# Design review: a minibinder against anaerobic ribonucleoside-triphosphate reductase-activating protein

The target was the anaerobic ribonucleoside-triphosphate reductase-activating protein from Oscillospiraceae.

Target sequence: MECNICLMDITYSSSVDGTGFRDVLFVAGCPHRCEGCHNPKTWDFNAGKKVNCDEIFLNLNKSSITNVTFSGGEPFCQAEALLYLARRIKKETKKTIWIYSGYLFEEIILDKIKLNLLKECDVLVDGKFEKDKKGLNLKFKGSENQRIIDIKKSLKENKVILF

Starting binder: GETREEYIRRIERYAERMIYYLQRGDFDRAREVLHQLFYRARFRNRRARRLYRRLDRLLDNKGGYNRNDRRYLQEASRYLKQLIEYAIAQR

Computed backbone of the complex, before any changes:
């Protein structure tokens, strides 16, 4: 099966993009264009390289101590490809998946394809970066408006439950 | 005897505990786990022992480091990752 992700980069063993050590996929393409964005070069949907999802999986599976974070531009803009990768990760490993998005939980659950990807992830960090709410001591988020959401609990209770 | 797989899981548990405490800013407990890792892994490699000493000094906080500085956490995490790699590779 041909599944490709348009990928800017992978940062291996990050300690700042979720709990534990995480291998972070920075995908290309982002419609949000937040002021003060940490990665404005990811806005271009034509940036990055197309990389085979199974090749990405094999690279992620080389480490037994890292988990996975989907980030970049906007992961939900490549939800079908990331869904394939997420399903393989969950089927073949015990790794947890964090996902960063400028979309809100309430928006994501209304889109069937995005919801399918969300269901395969463990923690959602939602909300657009807001420069005026930037905090120096915020863990795993850039601005105070962003939420760190326990996906499974939130879907079960049909409301946002923080992680 | 402990199998290679059992050894790797034990090393992985130390790594998980250390990064958990580092990310919470509990450097005293992270340092305690570091000492346990050093004692149990019995590093044979001189470079690994130097990394241990650097990380131990970094976590001691008598050097006046800003513990909220993102660079401090990243540096400590980098040393930890390298130590874990040495521990896994030596067996």
């Amino acid at each position: 099966m041909e599944c490709n992700i348009c990928l800017m980069d992978i940062t291996y063993s990050s300690s700042v993009d979720g709990t534990g050590f995480r291998d972070v996929l920075f995908v290309a393409g982002c419609p949000h264009r937040c002021e003060g964005c940490h990665n404005p070069k990811t806005w271009d949907f034509n940036a990055g390289k197309k990389v085979n999802c199974d090749e990405i999986f094999l690279n992620l599976n080389k480490s037994s101590i890292t988990n996975v974070t989907f980030s970049g531009g906007e992961p939900f803009c490549q939800a079908e490809a990331l869904l394939y990768l997420a399903r393989r990760i969950k089927k073949e490993t015990k790794k947890t998946i964090w996902i960063y998005s400028g979309y809100l939980f309430e928006e994501i659950i209304l889109d069937k394809i995005k919801l399918n990807l969300l269901k395969e992830c463990d923690v959602l960090v939602d909300g657009k970066f807001e420069k005026d709410k930037k905090g120096l001591n915020l863990k795993f988020k850039g601005s105070e408006n962003q939420r760190i959401i326990d996906i499974k609990k939130s879907l079960k209770e049909n409301k946002v439950i923080l992680f | 005897g402990e199998t290679r797989e059992e050894y790797i899981r034990r090393i992985e548990r130390y790594a998980e505990r250390m990064i958990y405490y580092l990310q919470r800013g509990d450097f005293d407990r992270a340092r305690e786990v570091l000492h346990q890792l050093f004692y149990r892994a019995r590093f044979r490699n001189r470079r690994a022992r130097r990394l241990y000493r650097r990380l131990d000094r970094l976590l001691d906080n008598k050097g006046g480091y800003n513990r909220n500085d993102r660079r401090y956490l990243q540096e400590a995490s980098r040393y930890l990752k390298q130590l874990i790699e040495y521990a896994i590779a030596q067996r």

All structures and binding outcomes here were predicted by computation, and none was measured.

## Helices 1 and 4 and the target's loops

Round 1 paired E12→K with Q36→E. On binder helix 1, E12 hydrogen-bonded to target S64 and rested against I65, while Q36 on helix 2 had no lasting target contact. The pair was expected to hurt, so the starting design remained the incumbent. K12 touched both target residues but lacked the hydrogen bond, a plausible cost, though neither change was tested alone.

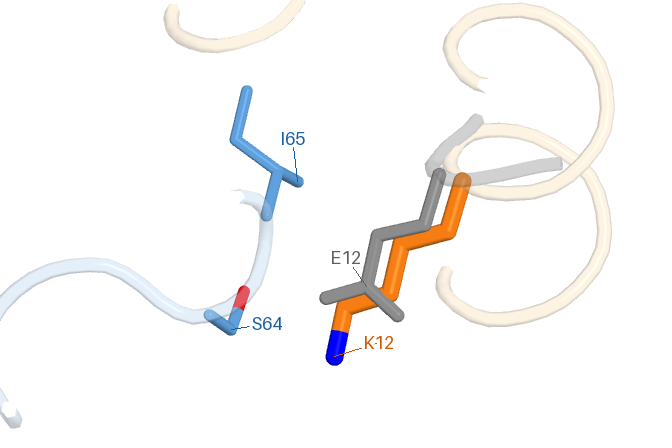
E12→K beside target S64 and I65, with the old side chain gray, the new one orange and target residues blue. Throughout, dashed lines are the polar contacts of just the one model drawn; the discussion ignores those that don't recur across predictions.

Round 2 made L73→K on helix 4, where the leucine only grazed target S15 and V16. This was expected to hurt badly, and the binder could no longer be placed reliably on the target. Such light contacts did not explain the loss; the leucine may have supported the binder's own packing.

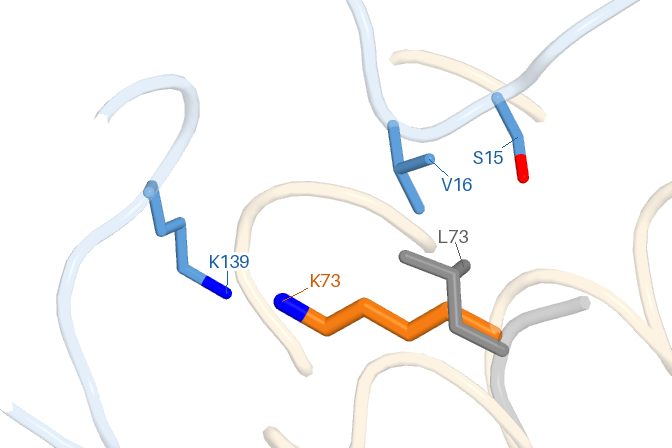
L73→K, overlaid on the incumbent's pose, near target S15, V16 and K139.

Round 3 tried I8→L at a helix 1 position with no sustained target contact. The change was expected to do serious harm, and it left the binding arrangement uncertain. The contacts offered no explanation, although moving a side-chain branch could have disturbed how the helices fitted together.

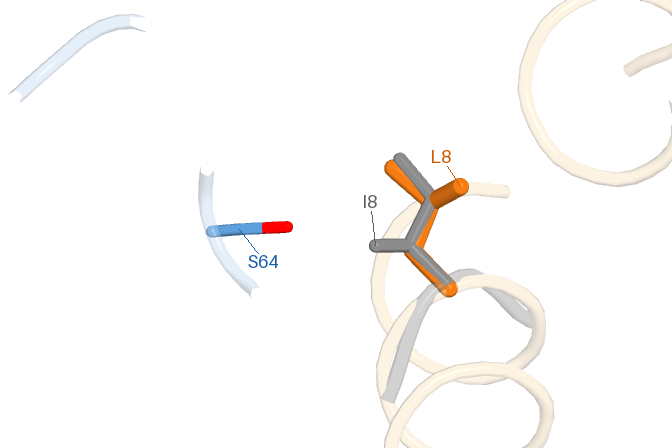
I8→L, overlaid on the incumbent's pose, near target S64.

## Around the target's S15–F21 loop

Round 4 introduced Q23→M on helix 1. The glutamine hydrogen-bonded to the backbone of target S15, G18 and G20, lay against T19 and F140, and bonded to K139 through its own backbone. Methionine was expected to hurt greatly, and no dependable complex emerged. It has similar reach but no amide, so it probably could not replace the bonds to the loop.

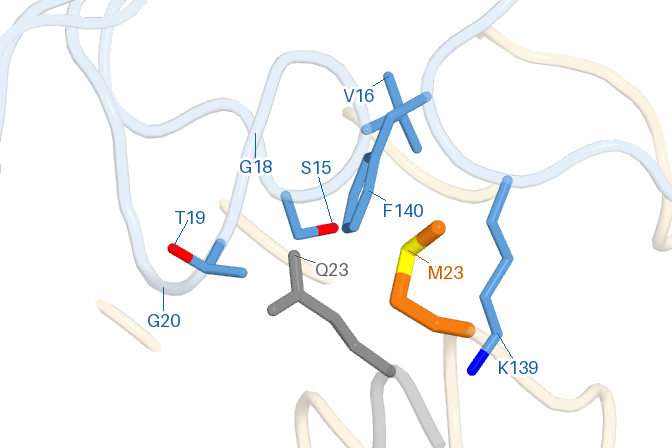
Q23→M among target S15, G18, T19, G20, K139 and F140.

Round 5 combined S77→Q and I88→K on helix 4. S77 hydrogen-bonded to target S15, and I88 brushed target S64. Together they were expected to hurt severely, with the binder's placement unresolved. Glutamine may have crowded the loop, but the new lysine could also have contributed.

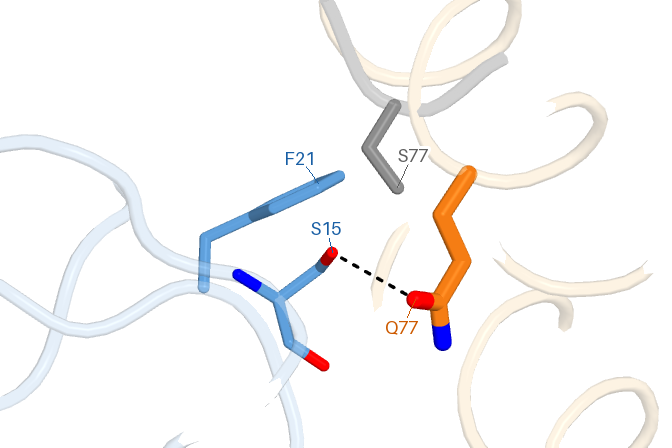
S77→Q beside target S15 and F21.

In round 6, L73→I altered the leucine lying at the edge of target S15 and V16. It was expected to hurt heavily and gave no trustworthy binding geometry. Since both a charged and a hydrophobic replacement had fared poorly, leucine's particular shape seemed to matter.

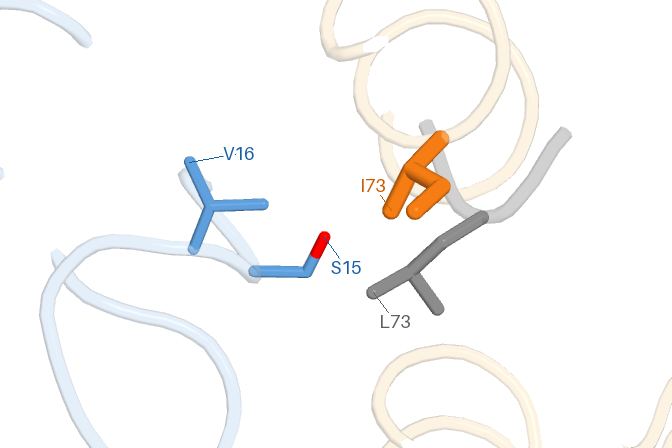
L73→I beside target S15 and V16.

Round 7 made I19→Y on helix 1, where isoleucine sat against target G20 and F21. Tyrosine was expected to hurt a great deal. The prediction did not settle on a complex, perhaps because the ring was too large for a spot so close to the target's backbone.

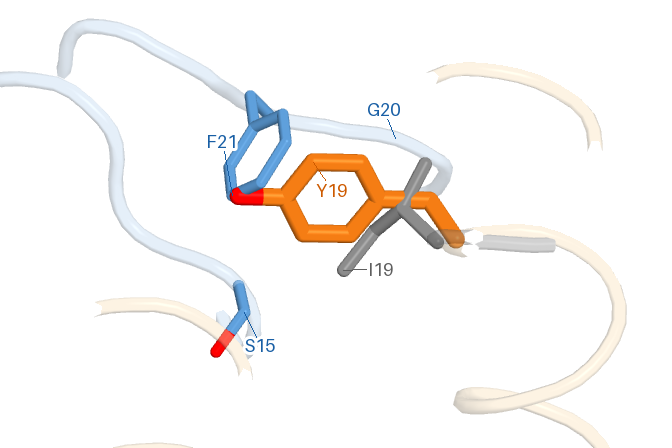
I19→Y, overlaid on the incumbent's pose, with target S15, G20 and F21.

Round 8 tested S77→K, replacing the serine bonded to target S15. Substantial harm was expected, and the binder's position became doubtful. As with glutamine in round 5, a long side chain probably lacked room between helix and loop.

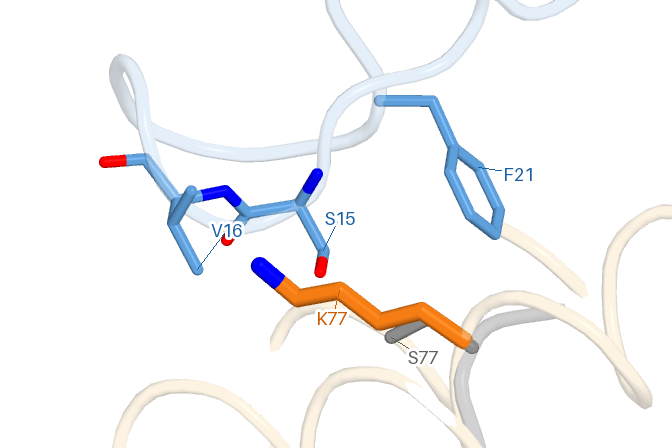
S77→K, overlaid on the incumbent's pose, with target S15, V16 and F21.

Round 9 applied Q23→T to the glutamine that gripped the backbone of target S15, G18 and G20. This was expected to hurt sharply, and no convincing docking remained. Threonine is polar, but was probably too short to reproduce the amide's hydrogen bonds.

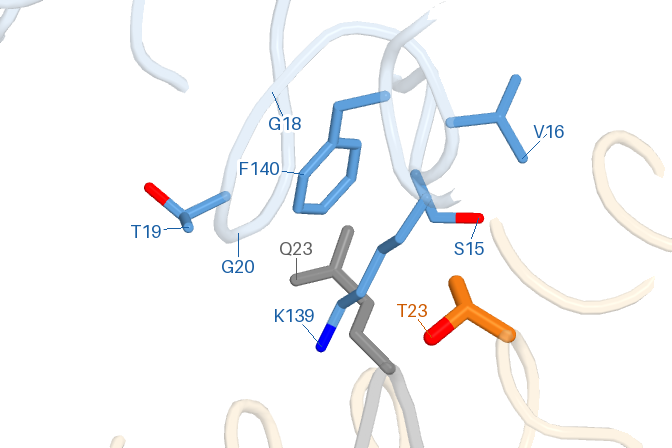
Q23→T among target S15, G18, T19, G20, K139 and F140.

Round 10 joined Q23→R, at that same loop-binding glutamine, with I84→F on helix 4, where isoleucine met target I65. The combination was expected to hurt badly and could not be positioned with confidence. Arginine's length and charge may have suited the loop poorly, though the phenylalanine's share was unknown. The starting design was still the incumbent.

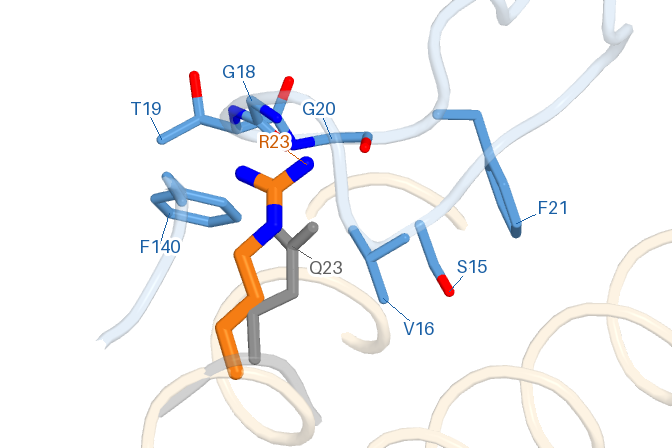
Q23→R, overlaid on the incumbent's pose, with target S15, G18, G20, F21 and F140.

## The surface around target F21 and I65

Round 11 brought E16→F on helix 1 and N68→Y in a binder loop. E16 had no regular target partner, and N68 skimmed target N137. The pair was expected to help, and both changes entered the incumbent. F16 lay against target I65, while Y68 still only skimmed N137. Covering an exposed hydrophobic residue was a plausible benefit, but neither change could be credited separately.

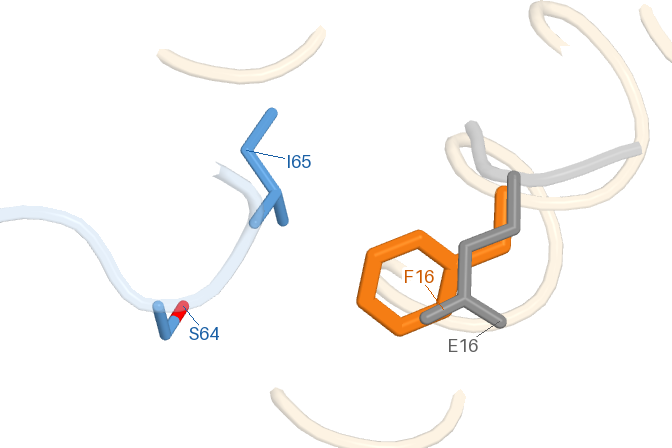
E16→F beside target S64 and I65.

Round 12 made K81→A on helix 4. In the new incumbent, the lysine hydrogen-bonded to target S13 and stretched across S13, F21 and I65. Alanine was expected to hurt and was not kept. It scarcely reached S13 and F21. Elsewhere, binder R70 gained a salt bridge to target D17, and binder L73 gained a backbone hydrogen bond to target S15 and contact with V16. These apparently did not make up for the lost side chain.

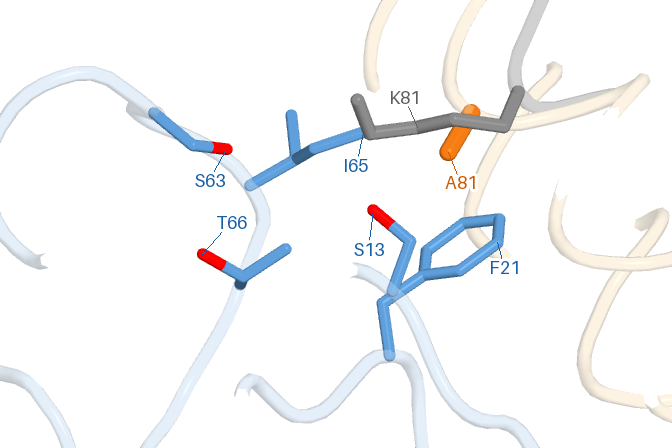
K81→A with target S13, F21, I65 and T66.

Round 13 coupled I19→V with R78→Q. I19 rested on target G20 and F21, whereas R78 on helix 4 had no persistent contact. The two were expected to hurt, leaving the incumbent in place. V19 kept both partners, Q78 bonded to the backbone of target Y12, and the R70 and L73 contacts of round 12 reappeared. However, binder K81 lost its bond to target S13 and its contact with F21. That loss or valine's smaller size could have been responsible.

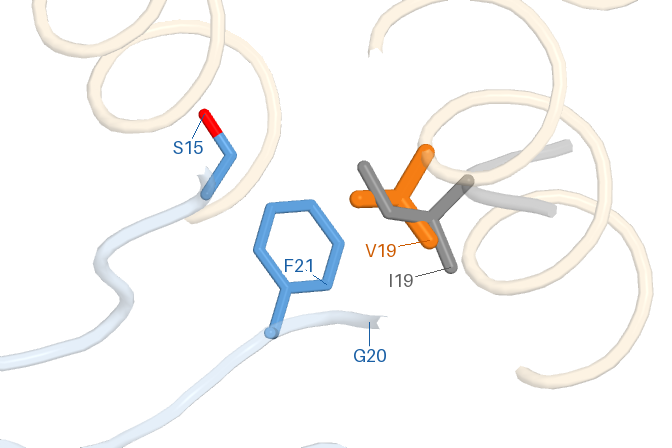
I19→V beside target S15, G20 and F21.

Round 14 combined I19→L, facing target G20 and F21, with Q36→E, at a position without a stable target partner. This variant was expected to hurt severely, and its bound arrangement was unreliable. Leucine's different branching may have fitted poorly, but Q36→E, also present in round 1, could not be ruled out.

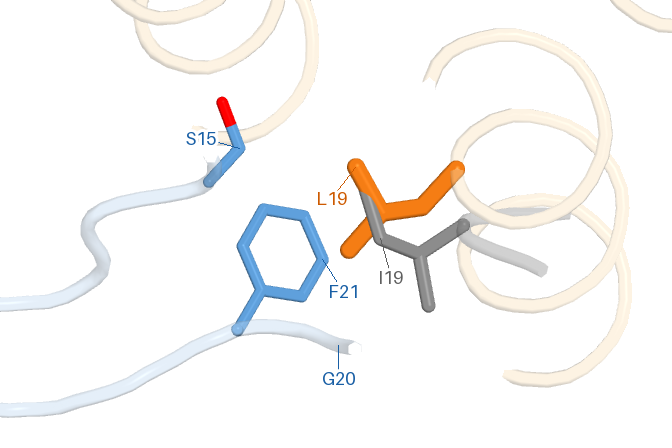
I19→L beside target S15, G20 and F21.

Round 15 tried K81→W, replacing the lysine that bonded to target S13 and also touched F21 and I65. Tryptophan was expected to help and was carried forward. It gave up the hydrogen bond but covered target S13, F21, I65 and now T66. Taken with the alanine result, this suggested that broad surface coverage mattered more here than charge or the bond.

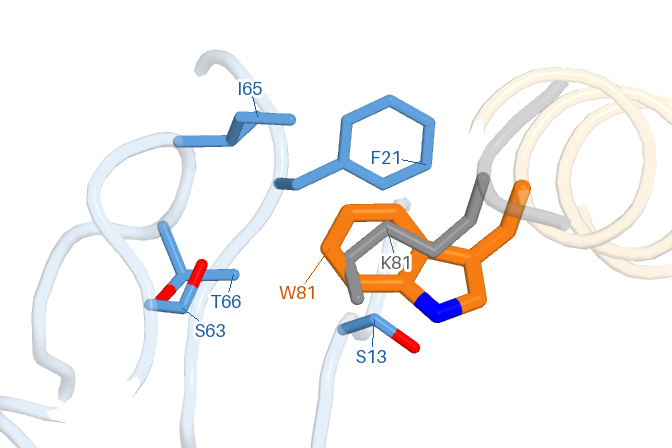
K81→W with target S13, F21, I65 and T66.

Round 16 made I19→V alone, shortening the side chain that met target G20 and F21. It was expected to hurt greatly and was dropped. Valine retained both partners, so the contacts did not account for the result, though a looser fit was possible. The milder loss in round 13 had come with Q78 and K81 present, so context may have mattered.

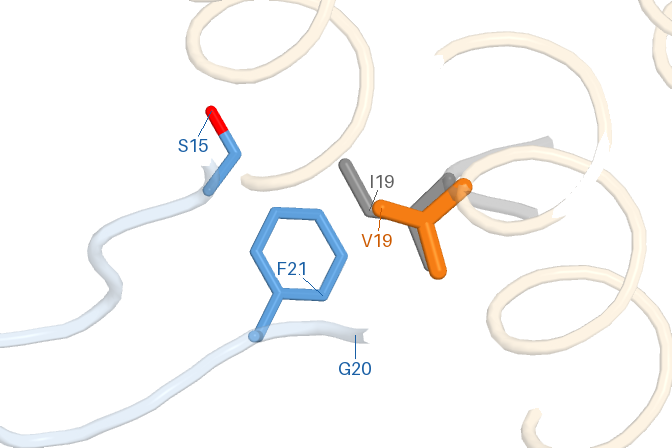
I19→V with target S15, G20 and F21.

## Near target S15 and K139

Round 17 introduced S77→G, removing the side chain at the position hydrogen-bonded to target S15. The change was expected to help, and it joined the incumbent. G77 made only faint contact with target S15 and F21, but binder R70 formed the salt bridge to target D17, and binder L73 the backbone bond to S15. Glycine may have let helix 4 settle closer, consistent with the poor results for longer residues. Both bonds had also appeared in rounds 12 and 13, so they did not guarantee a gain.

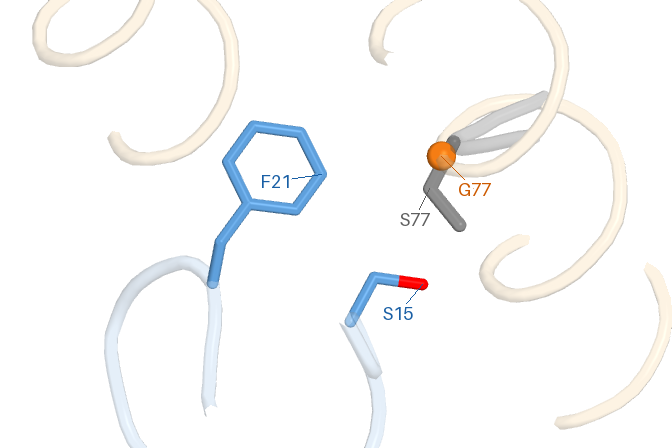
S77→G beside target S15 and F21.

Round 18 tested R24→D on helix 1, where arginine had no consistent target contact. It was expected to make little difference, and the incumbent stood. D24 just reached target K139, probably too marginally for their opposite charges to count.

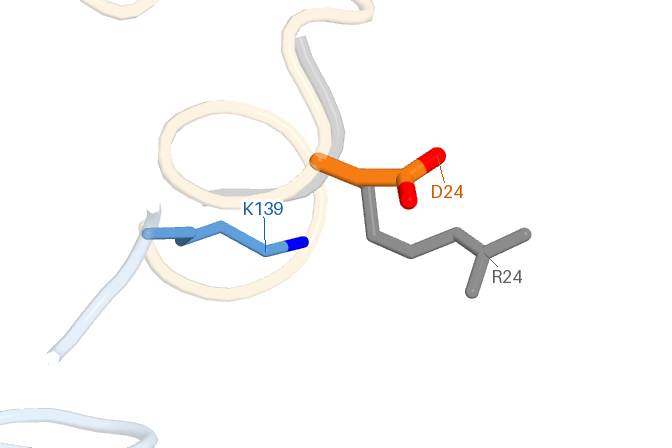
R24→D near target K139.

## The interface as a whole

The best design came from round 17 and carried E16→F, N68→Y, S77→G and K81→W. Together these were expected to help greatly relative to the start, and the interface was predicted with confidence.

Final binder: GETREEYIRRIERYAFRMIYYLQRGDFDRAREVLHQLFYRARFRNRRARRLYRRLDRLLDNKGGYNRYDRRYLQEAGRYLWQLIEYAIAQR

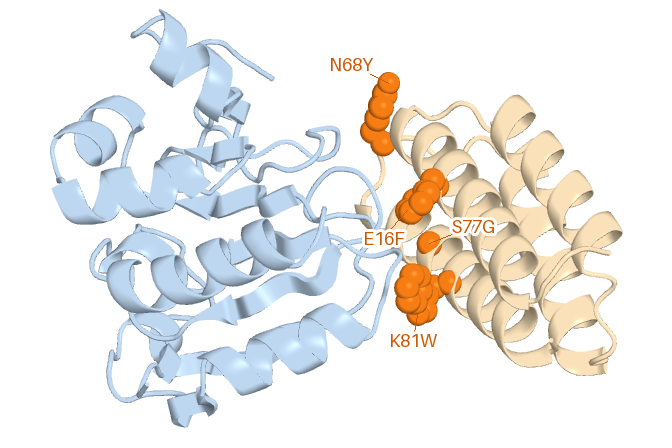
The final complex, with the target pale blue, the binder pale orange and side chains that differ from the start as orange spheres.

The predictions favored a binder whose helices fitted closely against the target's loops. On helix 1, that meant glutamine at 23 to bond with the backbone of target S15, G18 and G20, and isoleucine at 19 against S15, G20 and F21. Binder E12 bonded to target S64 and joined the binder's nonpolar A15 and F16 around target I65.

On helix 4, they favored leucine at 73, glycine at 77 and a broad aromatic side chain at 81. In support, binder R70 paired with target D17, binder Q74 and L80 met target V16 and F21 respectively, and binder N66 and Y68 engaged target N137, although none of these supporting residues was tested alone.

The predictions disfavored replacing Q23, lengthening the side chain at 77 and trimming 81 to alanine. They also penalized seemingly conservative swaps at binder positions 8, 19 and 73, where exact shape appeared to matter beyond hydrophobic character.